# Design review: a nanobody against a Chloroflexota anti-sigma factor antagonist

The target is the anti-sigma factor antagonist from Chloroflexota bacterium.

Target sequence: MHPLLDSKFIGRNTMVNITSDMQGNVAVIGVNGRIDGSSAPQLDDALQAAINGKHFKIVADLSGTEFMSSAGMRALLKARLAVQDKHGELRLAAPSDYLMDSLKLVGLDKLFHIFPSRGAALYDF

Starting nanobody, numbered sequentially like the target: QVQLVESGGGLVQAGGSLRLSCAASGFVSSGNPMYWYRQAPGKEREWVAAILASLDFTEYADSVKGRFTISRDNAKNTVYLQMNSLKPEDTAVYYCYVKLSREYWGQGTQVTVSA

Co-folded model of the target and the binder:
């Protein structure tokens, strides 16, 4: 049974999709869909895999992120601390206005360099 | 206006425990990540633990994970570091830290762990 076929009957897409790619020496983690308590471990796993692979320059591309819970935000902050300790950086790209408001509410907007696009986040990184 | 004041340091034998306090004023500490750093003689300052109470977030450096616990008391606007199973290599000045519009450091509190 293919999971995507089952999820299409529920309306809004409940699937999360976390992609990993390299642009030069920068790991690009695409964060797509809804990041809630059940899906935040996938985000955490992708970020930690990049760090374990010694990639301490990371862009989290949030252009496809529909929602992010406190669990997802904790995963971002955890990764930031880990790469900071290795003189790296976690940059955020293209959060929606709604997600930006959520980041501001908890003070995370002050902790990250946030860029309007993936390309802007990669430039001169 | 923004102040961080550490207390609770001292001399303790290896295997012992201490609890550090960081009293914060001039800002709401629960809405901002708060950090403990330490600096041993002749070494660079290193991160120890972080807390962001509004997200129920805590995290620790590998060297202290399982032995140290960061926590807070919202009513007192105070952050704590419970340090258990202390080792001589934990000897350092411990600093409370926050980054708002700029960086703020406390004065530090000395922790000395004797063999």
């Amino acid at each position: 049974m293919h999971p995507l076929l089952d999820s299409k009957f529920i309306g809004r897409n409940t699937m999360v999709n976390i992609t990993s790619d390299m642009q030069g020496n920068v790991a690009v983690i695409g964060v797509n869909g809804r990041i809630d308590g059940s899906s935040a471990p996938q985000l955490d796993d992708a970020l930690q895999a990049a760090i374990n692979g010694k990639h301490f320059k990371i862009v989290a591309d949030l252009s496809g992120t529909e929602f992010m819970s406190s669990a997802g935000m904790r995963a971002l902050l955890k990764a930031r601390l880990a790469v900071q300790d290795k003189h790296g950086e976690l940059r955020l790209a293209a959060p929606s206005d709604y997600l930006m408001d959520s980041l501001k509410l908890v003070g995370l907007d002050k902790l990250f360099h946030i860029f309007p696009s993936r390309g802007a986040a990669l430039y001169d990184f | 206006q923004v102040q961080l004041v550490e207390s609770g340091g001292g001399l303790v034998q290896a295997g012992g425990s201490l609890r550090l306090s960081c009293a914060a004023s001039g800002f709401v500490s629960s809405g901002n990540p708060m950090y403990w750093y330490r600096q041993a003689p002749g070494k660079e300052r290193e991160w120890v633990a972080a807390i962001l109470a509004s997200l129920d977030f805590t995290e620790y450096a590998d060297s202290v994970k399982g032995r140290f616990t960061i926590s807070r008391d919202n009513a007192k606007n105070t952050v704590y570091l419970q340090m258990n199973s202390l080792k001589p290599e934990d000897t350092a000045v411990y600093y409370c830290y926050v980054k708002l519009s700029r960086e703020y450091w406390g004065q530090g509190t000395q922790v000395t762990v004797s063999a």

Every structure and outcome here reflects how a prediction model sees the interface, and none is a laboratory measurement.

## The rim of the interface

Step 1, p.Asp56Gly, is strongly disfavored by the calculation relative to the starting design, which serves as the reference. The binder's Asp56, in CDR2, only grazes target Arg74, yet with glycine the model cannot place the nanobody with confidence. So slight a contact hardly explains the loss. Glycine may loosen the loop, or the negative charge near the arginine may matter. The reference stands.

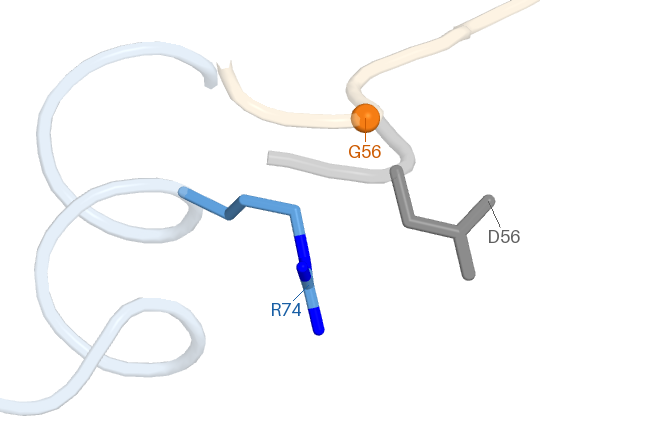
Close-up of p.Asp56Gly near target Arg74, with the old side chain in gray, the new residue in orange and the target in blue. Throughout, dashed lines are the polar contacts of just the one model drawn; the text follows the consensus of the predictions, so the two can differ.

Step 2, p.Asn32Trp, is expected to give a weaker binder. Asn32 lies in the binder's CDR1 and brushes target Lys110, while the tryptophan variant has no reliable binding geometry. A large aromatic ring may be hard to accommodate at this polar edge, and the mutation is dropped.

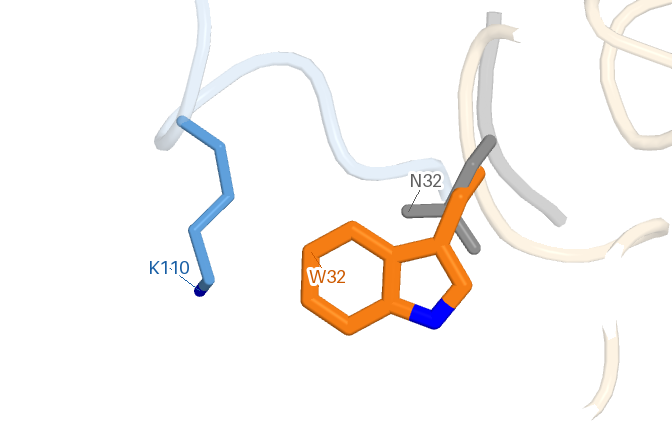
The p.Asn32Trp mutation beside target Lys110.

## CDR1 opposite Arg80 and Leu111

Step 3, p.Pro33Gln, is predicted to boost binding. Proline at this CDR1 position rests against target Leu111. Glutamine keeps that contact and adds a hydrogen bond to target Arg80, which proline's side chain cannot make. The longer reach and polar tip plausibly account for the gain, and the Gln33 design becomes the reference.

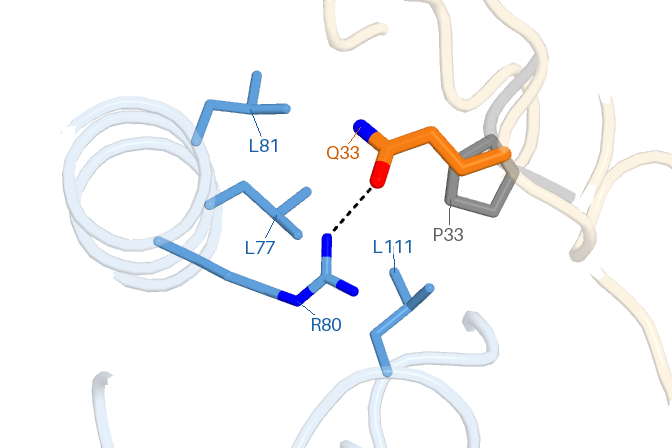
The p.Pro33Gln mutation with target Leu77, Arg80, Leu81 and Leu111.

## CDR2 across the target's helices

Step 4, p.Phe57Gln, makes the nanobody far less likely to bind, by the model. The binder's Phe57 spreads over target Arg74, Leu77, Lys78 and Leu81, a helical surface where leucines and the carbon chains of basic residues can meet a flat ring. With glutamine, no dependable pose emerges. A flexible, polar side chain is probably a poor cover for this surface, so Phe57 stays.

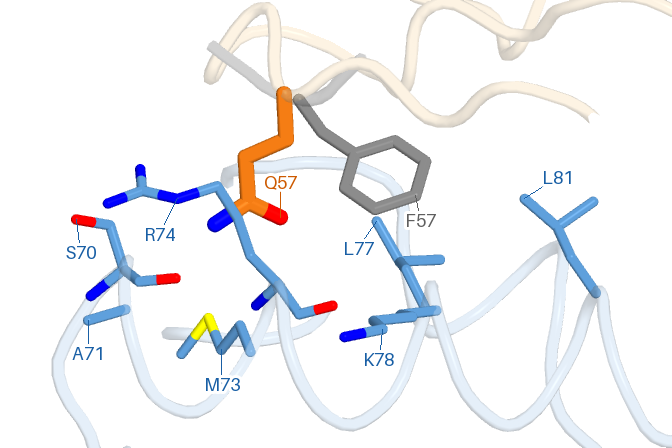
The p.Phe57Gln variant laid onto the reference pose, with target Arg74, Leu77, Lys78, Leu81 and nearby residues.

In step 5, p.Glu59Met is expected to reduce affinity sharply. Glu59, at the end of the binder's CDR2, leans on target Leu81. Methionine might seem a natural partner for a leucine, but the modelled complex becomes uncertain. Nonpolar contact alone is apparently not enough, and the lost charge may matter on a helix that also carries target Lys78. Glutamate is retained.

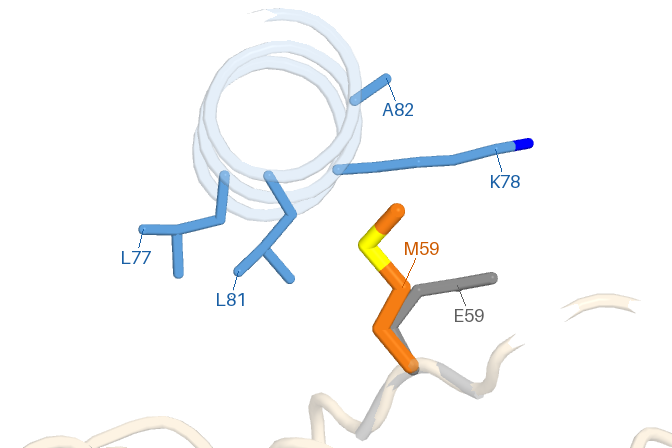
The p.Glu59Met variant superimposed on the reference pose, with target Leu77, Lys78, Leu81 and Ala82.

Step 6, p.Ser54Asp, is predicted to diminish binding greatly. The binder's Ser54 nestles against target Val106 and forms a hydrogen bond with its backbone, whereas the aspartate variant finds no convincing pose. Serine's hydroxyl can donate a hydrogen bond to a backbone carbonyl. A charged aspartate cannot, and would also bring its charge close to the nonpolar valine. The reference is unchanged.

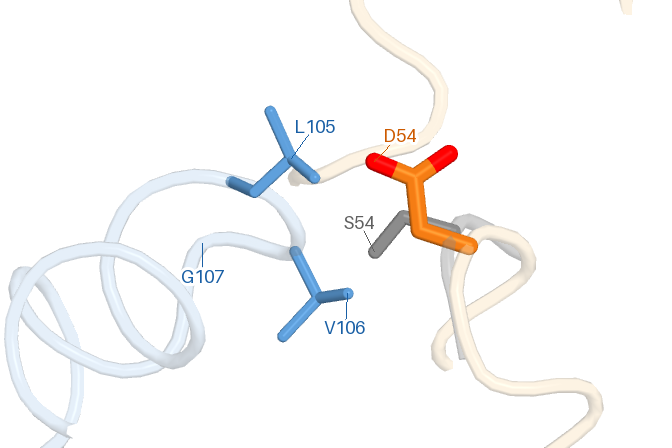
The p.Ser54Asp variant placed on the reference pose, with target Leu105, Val106 and Gly107.

## CDR1 beside Leu81

For step 7, p.Tyr35Leu, the expectation is a stronger binder. Tyr35 sits against target Leu81 in the starting design, and in the current reference it forms a hydrogen bond with target Arg80. Leucine gives up that bond and only skims Leu81, so the contacts do not explain the improvement. The smaller side chain may leave its neighbors more room. The new reference carries p.Pro33Gln + p.Tyr35Leu.

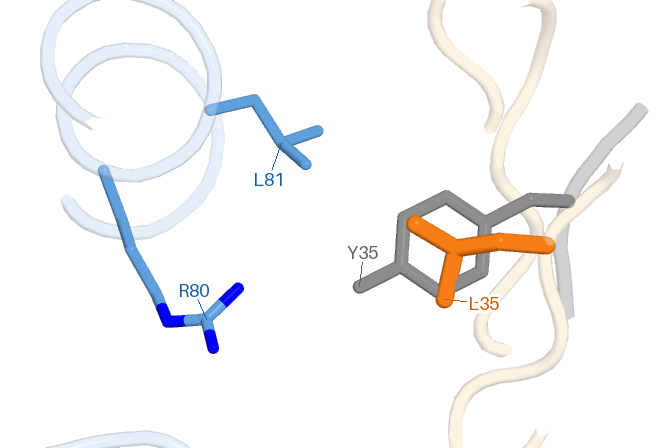
The p.Tyr35Leu mutation next to target Arg80 and Leu81.

## The nonpolar face of CDR2

The calculation heavily disfavors step 8, p.Phe57Val. Where the binder's phenylalanine covers target Arg74, Leu77, Lys78 and Leu81, valine leaves the model without a trustworthy complex. Valine is hydrophobic but short and branched, which suggests that this position needs reach and surface area as well as nonpolar character. It is not adopted.

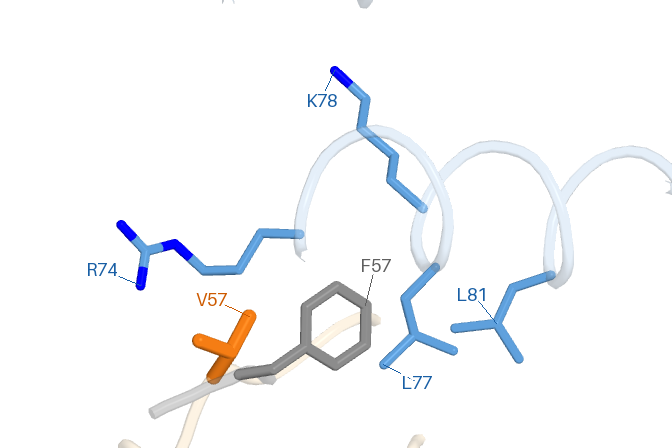
The p.Phe57Val variant overlaid on the reference pose, with target Arg74, Leu77, Lys78 and Leu81.

Step 9, p.Phe57Ala, is expected to yield a much weaker binder. Alanine still meets target Arg74 but loses Leu77, Lys78 and Leu81. Elsewhere the binder's Glu59 picks up target Lys78, and its Gln33 regains the hydrogen bond to target Arg80, absent in the current reference. These gains evidently do not compensate. Together, the glutamine, valine and alanine results point to the broad ring as the useful feature, and Phe57 remains.

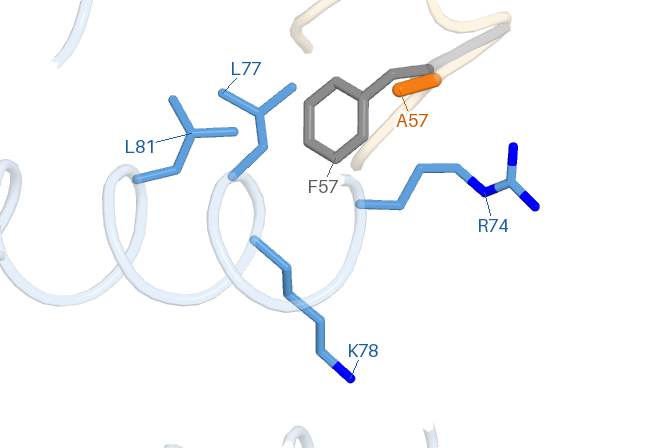
The p.Phe57Ala mutation facing target Arg74, Leu77, Lys78 and Leu81.

With p.Leu52Val in step 10, the model rates binding as much less likely. The binder's Leu52 presses on target Leu77, and the valine variant cannot be positioned reliably. Although the chemistry is similar, valine is a carbon shorter and branches closer to the backbone, so it may fall short of Leu77 or disturb the loop. Leucine is kept.

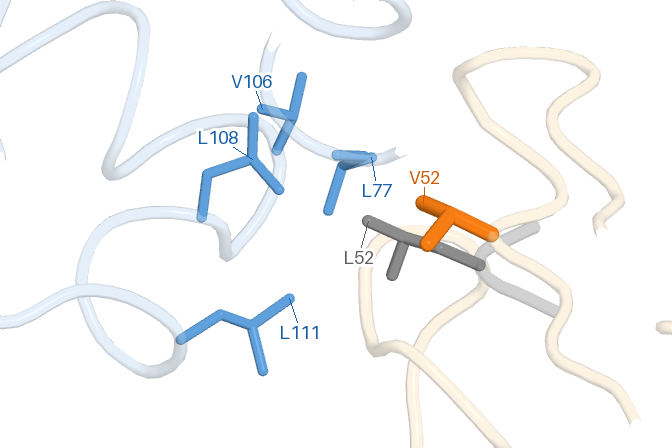
The p.Leu52Val mutation with target Leu77, Val106, Leu108 and Leu111.

## The CDR2 tip near Met73 and Val106

Step 11, p.Leu55Arg, brings a large drop in predicted affinity. The binder's Leu55 fits among target Ser70, Met73, Arg74, Val106 and Leu108, and makes a backbone hydrogen bond to Arg74. Arginine leaves the pose unresolved. It would put a long, positively charged side chain into a mostly nonpolar recess beside another arginine, a likely mismatch in both shape and charge. The reference holds.

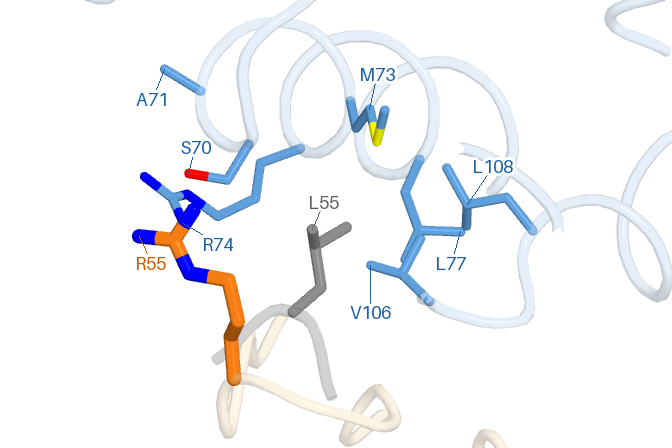
The p.Leu55Arg variant laid onto the reference pose, with target Ser70, Met73, Arg74, Val106, Leu108 and their neighbors.

Step 12, p.Ser54Ala, is also strongly disfavored by the calculation. Removing just the hydroxyl costs both the hydrogen bond to the backbone of target Val106 and the packing against that residue, and alanine has no lasting contact with the target. The binder's Leu55 also stops packing against target Arg74. Serine therefore seems to help seat the whole loop tip, and it stays.

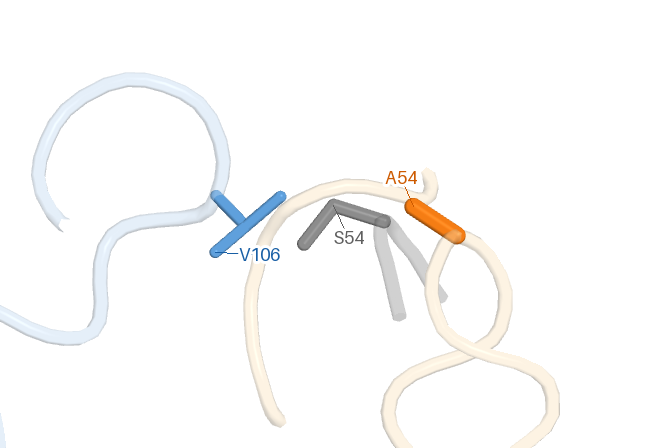
The p.Ser54Ala mutation beside target Val106.

## CDR1 and the leucine patch

Step 13, p.Gln33Phe, is expected to enhance affinity. In the reference, the binder's Gln33 rests on target Leu111 without its earlier bond to Arg80. Phenylalanine keeps Leu111 and extends to target Leu77 and Leu81. The binder's framework Tyr37 also recovers a hydrogen bond to target Gln84 that the starting design has. A nonpolar ring bridging the leucines is a plausible source of the gain, and the reference now carries p.Pro33Phe + p.Tyr35Leu relative to the start.

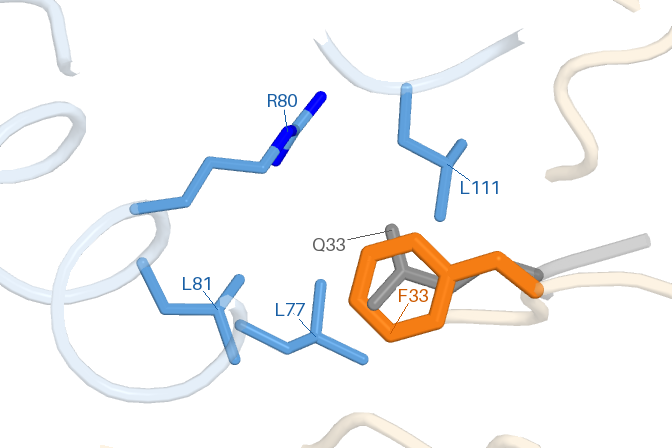
The p.Gln33Phe mutation among target Leu77, Arg80, Leu81 and Leu111.

## CDR2 around Val106 and Arg74

Step 14 tries p.Ser54Asp on this new reference, and the result is expected to be a far weaker binder. Aspartate makes no persistent target contact, so serine's hydrogen bond and packing at target Val106 are gone. The nanobody shifts, and its Leu55 loses packing against target Arg74, as it does with alanine at position 54. The improved CDR1 does not appear to relieve the need for serine, which is retained.

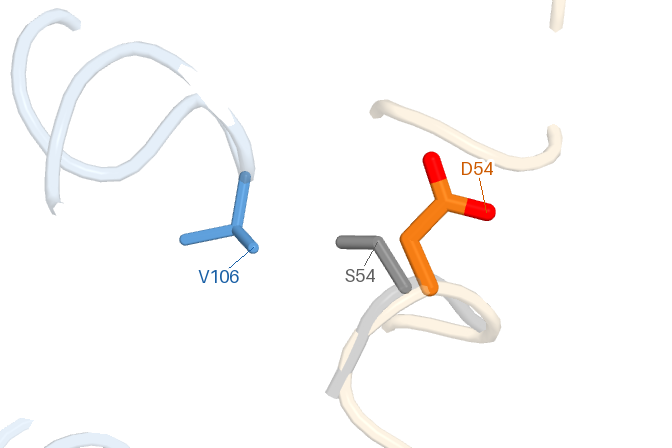
The p.Ser54Asp mutation near target Val106.

In step 15, p.Asp56Glu leaves predicted binding essentially unchanged. Glutamate grazes target Arg74 just as aspartate does, and a new contact between the binder's Lys99 and target Leu111 brings no clear benefit. Set beside the glycine result, this suggests that length matters little here, provided the position keeps its charge or avoids glycine's flexibility. The reference keeps Asp56.

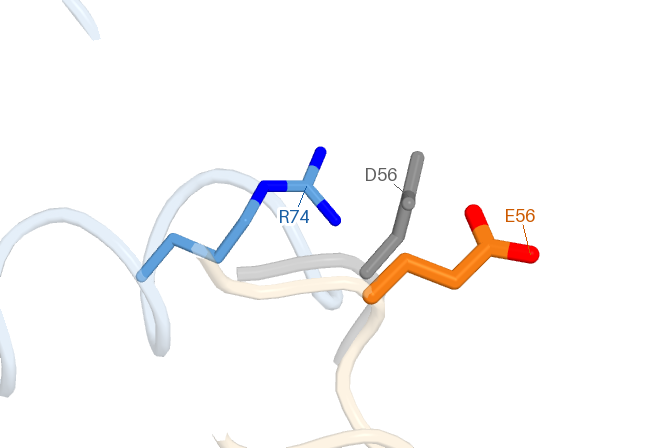
The p.Asp56Glu mutation alongside target Arg74.

Step 16, p.Leu55Tyr, is predicted to diminish binding severely. Leucine's fit among target Ser70, Met73, Arg74, Val106 and Leu108 gives way to a complex the model cannot settle. Tyrosine is uncharged, so charge cannot be the only problem at this position. Both it and arginine are larger than leucine and end in polar groups, suggesting a snug, nonpolar recess. Leu55 stays.

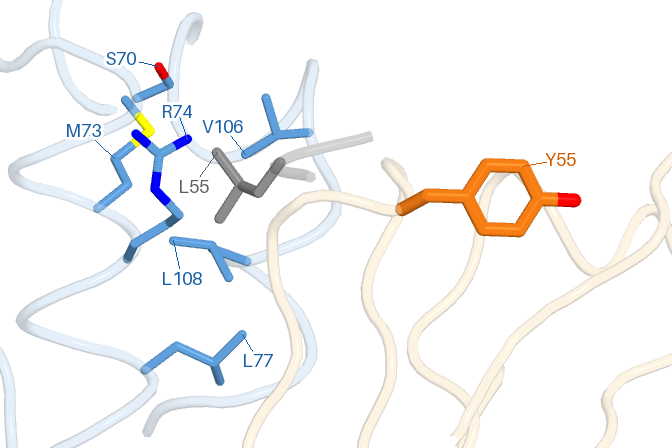
The p.Leu55Tyr variant superimposed on the reference pose, with target Ser70, Met73, Arg74, Leu77, Val106 and Leu108.

## Around Leu81 and Lys110

By the model, p.Phe33Tyr in step 17 makes binding far less likely. Tyrosine preserves the contacts with target Leu77 and Leu111 but loses Leu81. Polarity alone is an unlikely cause, since glutamine is favored over proline here in an earlier reference. More probably, the rigid ring has no room for an added hydroxyl without moving off Leu81. Phenylalanine is kept.

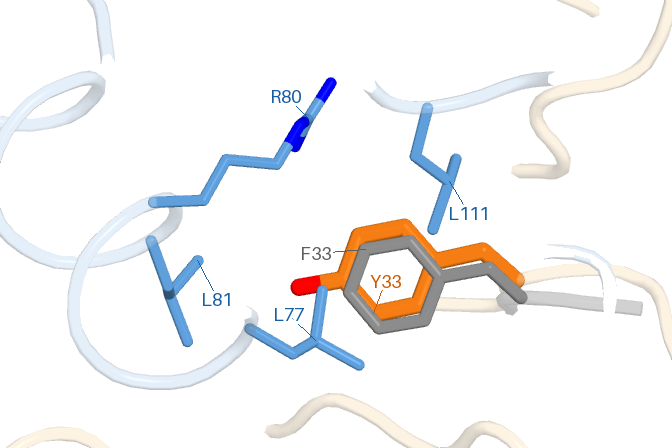
The p.Phe33Tyr mutation with target Leu77, Arg80, Leu81 and Leu111.

Step 18, p.Glu59Ala, is expected to reduce affinity substantially. The binder's glutamate lies against target Leu81, which alanine scarcely reaches. Lost packing may contribute, but the longer methionine is also strongly disfavored here. Both replacements remove the carboxylate, so an attraction to the target's basic helix is a reasonable inference, although the reference shows no salt bridge from Glu59. The mutation is not carried forward.

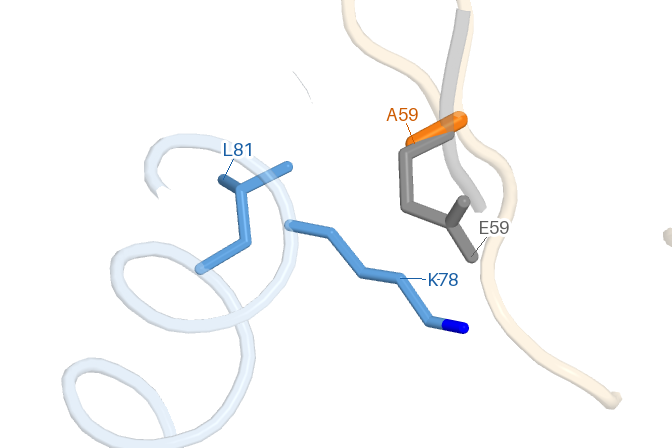
The p.Glu59Ala mutation near target Lys78 and Leu81.

Step 19, p.Lys99Asn, is disfavored by a wide margin in the calculation. Lys99, in the binder's CDR3, makes only glancing contact with target Lys110, and asparagine trades this for an equally faint one with target Arg80. These contacts do not account for so large an effect. Lysine's long side chain may instead support the neighboring binder residues, and the reference keeps it.

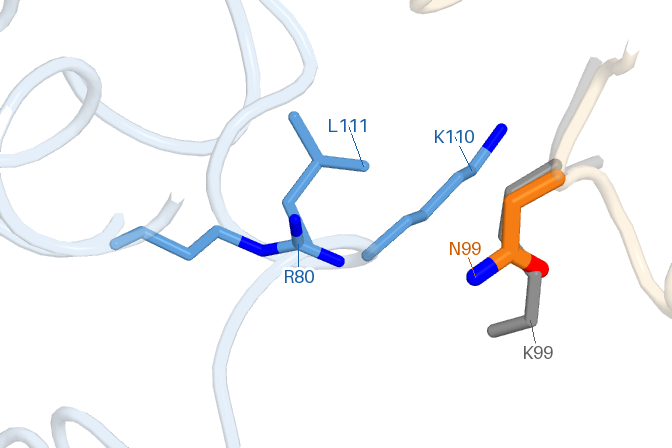
The p.Lys99Asn mutation with target Arg80, Lys110 and Leu111.

## The resulting complex

The best design overall is the reference from step 13, with p.Pro33Phe + p.Tyr35Leu. It is expected to be a much stronger binder than the starting nanobody, and its interface is predicted with confidence.

Final nanobody: QVQLVESGGGLVQAGGSLRLSCAASGFVSSGNFMLWYRQAPGKEREWVAAILASLDFTEYADSVKGRFTISRDNAKNTVYLQMNSLKPEDTAVYYCYVKLSREYWGQGTQVTVSA

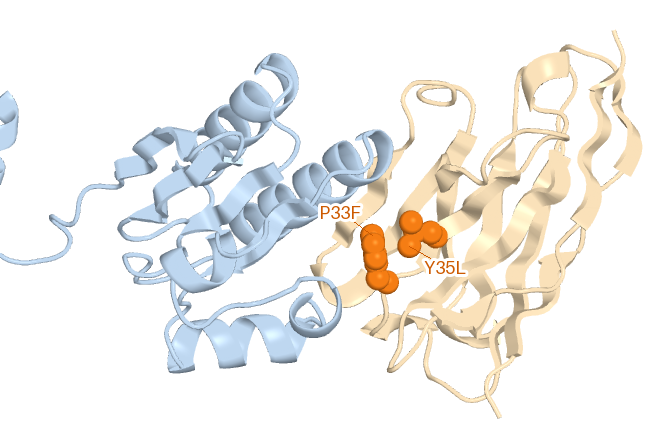
The whole final complex, with the target in pale blue, the binder in pale orange and the side chains that differ from the start as orange spheres.

## What this target wants from a binder

The predictions favor close nonpolar coverage of the target's Leu77, Leu81 and Leu111. On the binder, Phe33 bridges these leucines, Phe57 lies along the helix from Arg74 to Leu81, and Leu52 reaches Leu77. Leucine is preferred to tyrosine at binder position 35, although it makes little direct contact. The binder's Trp47 and Ala50 also meet target Leu81, and its Tyr37 bonds to target Gln84, but none of these is tested by mutation.

At the CDR2 tip, the model favors a compact hydrophobic Leu55 in the recess lined by target Met73, Val106 and Leu108, next to a Ser54 that can hydrogen-bond to the Val106 backbone. Near the target's basic residues it favors keeping the binder's acidic side chains, with Asp or Glu at position 56 and Glu at 59. It also prefers Lys99 to asparagine, for reasons the contacts leave open.

The changes to avoid, according to these predictions, are a smaller or polar replacement for Phe57, a shorter side chain at 52, a bulky or charged one at 55, loss of the hydroxyl at 54, an added ring hydroxyl at 33, glycine at 56 and tryptophan at 32. Even binder residues that hardly touch the target can have large computed effects, so a faint contact is no sign that a position is free to change.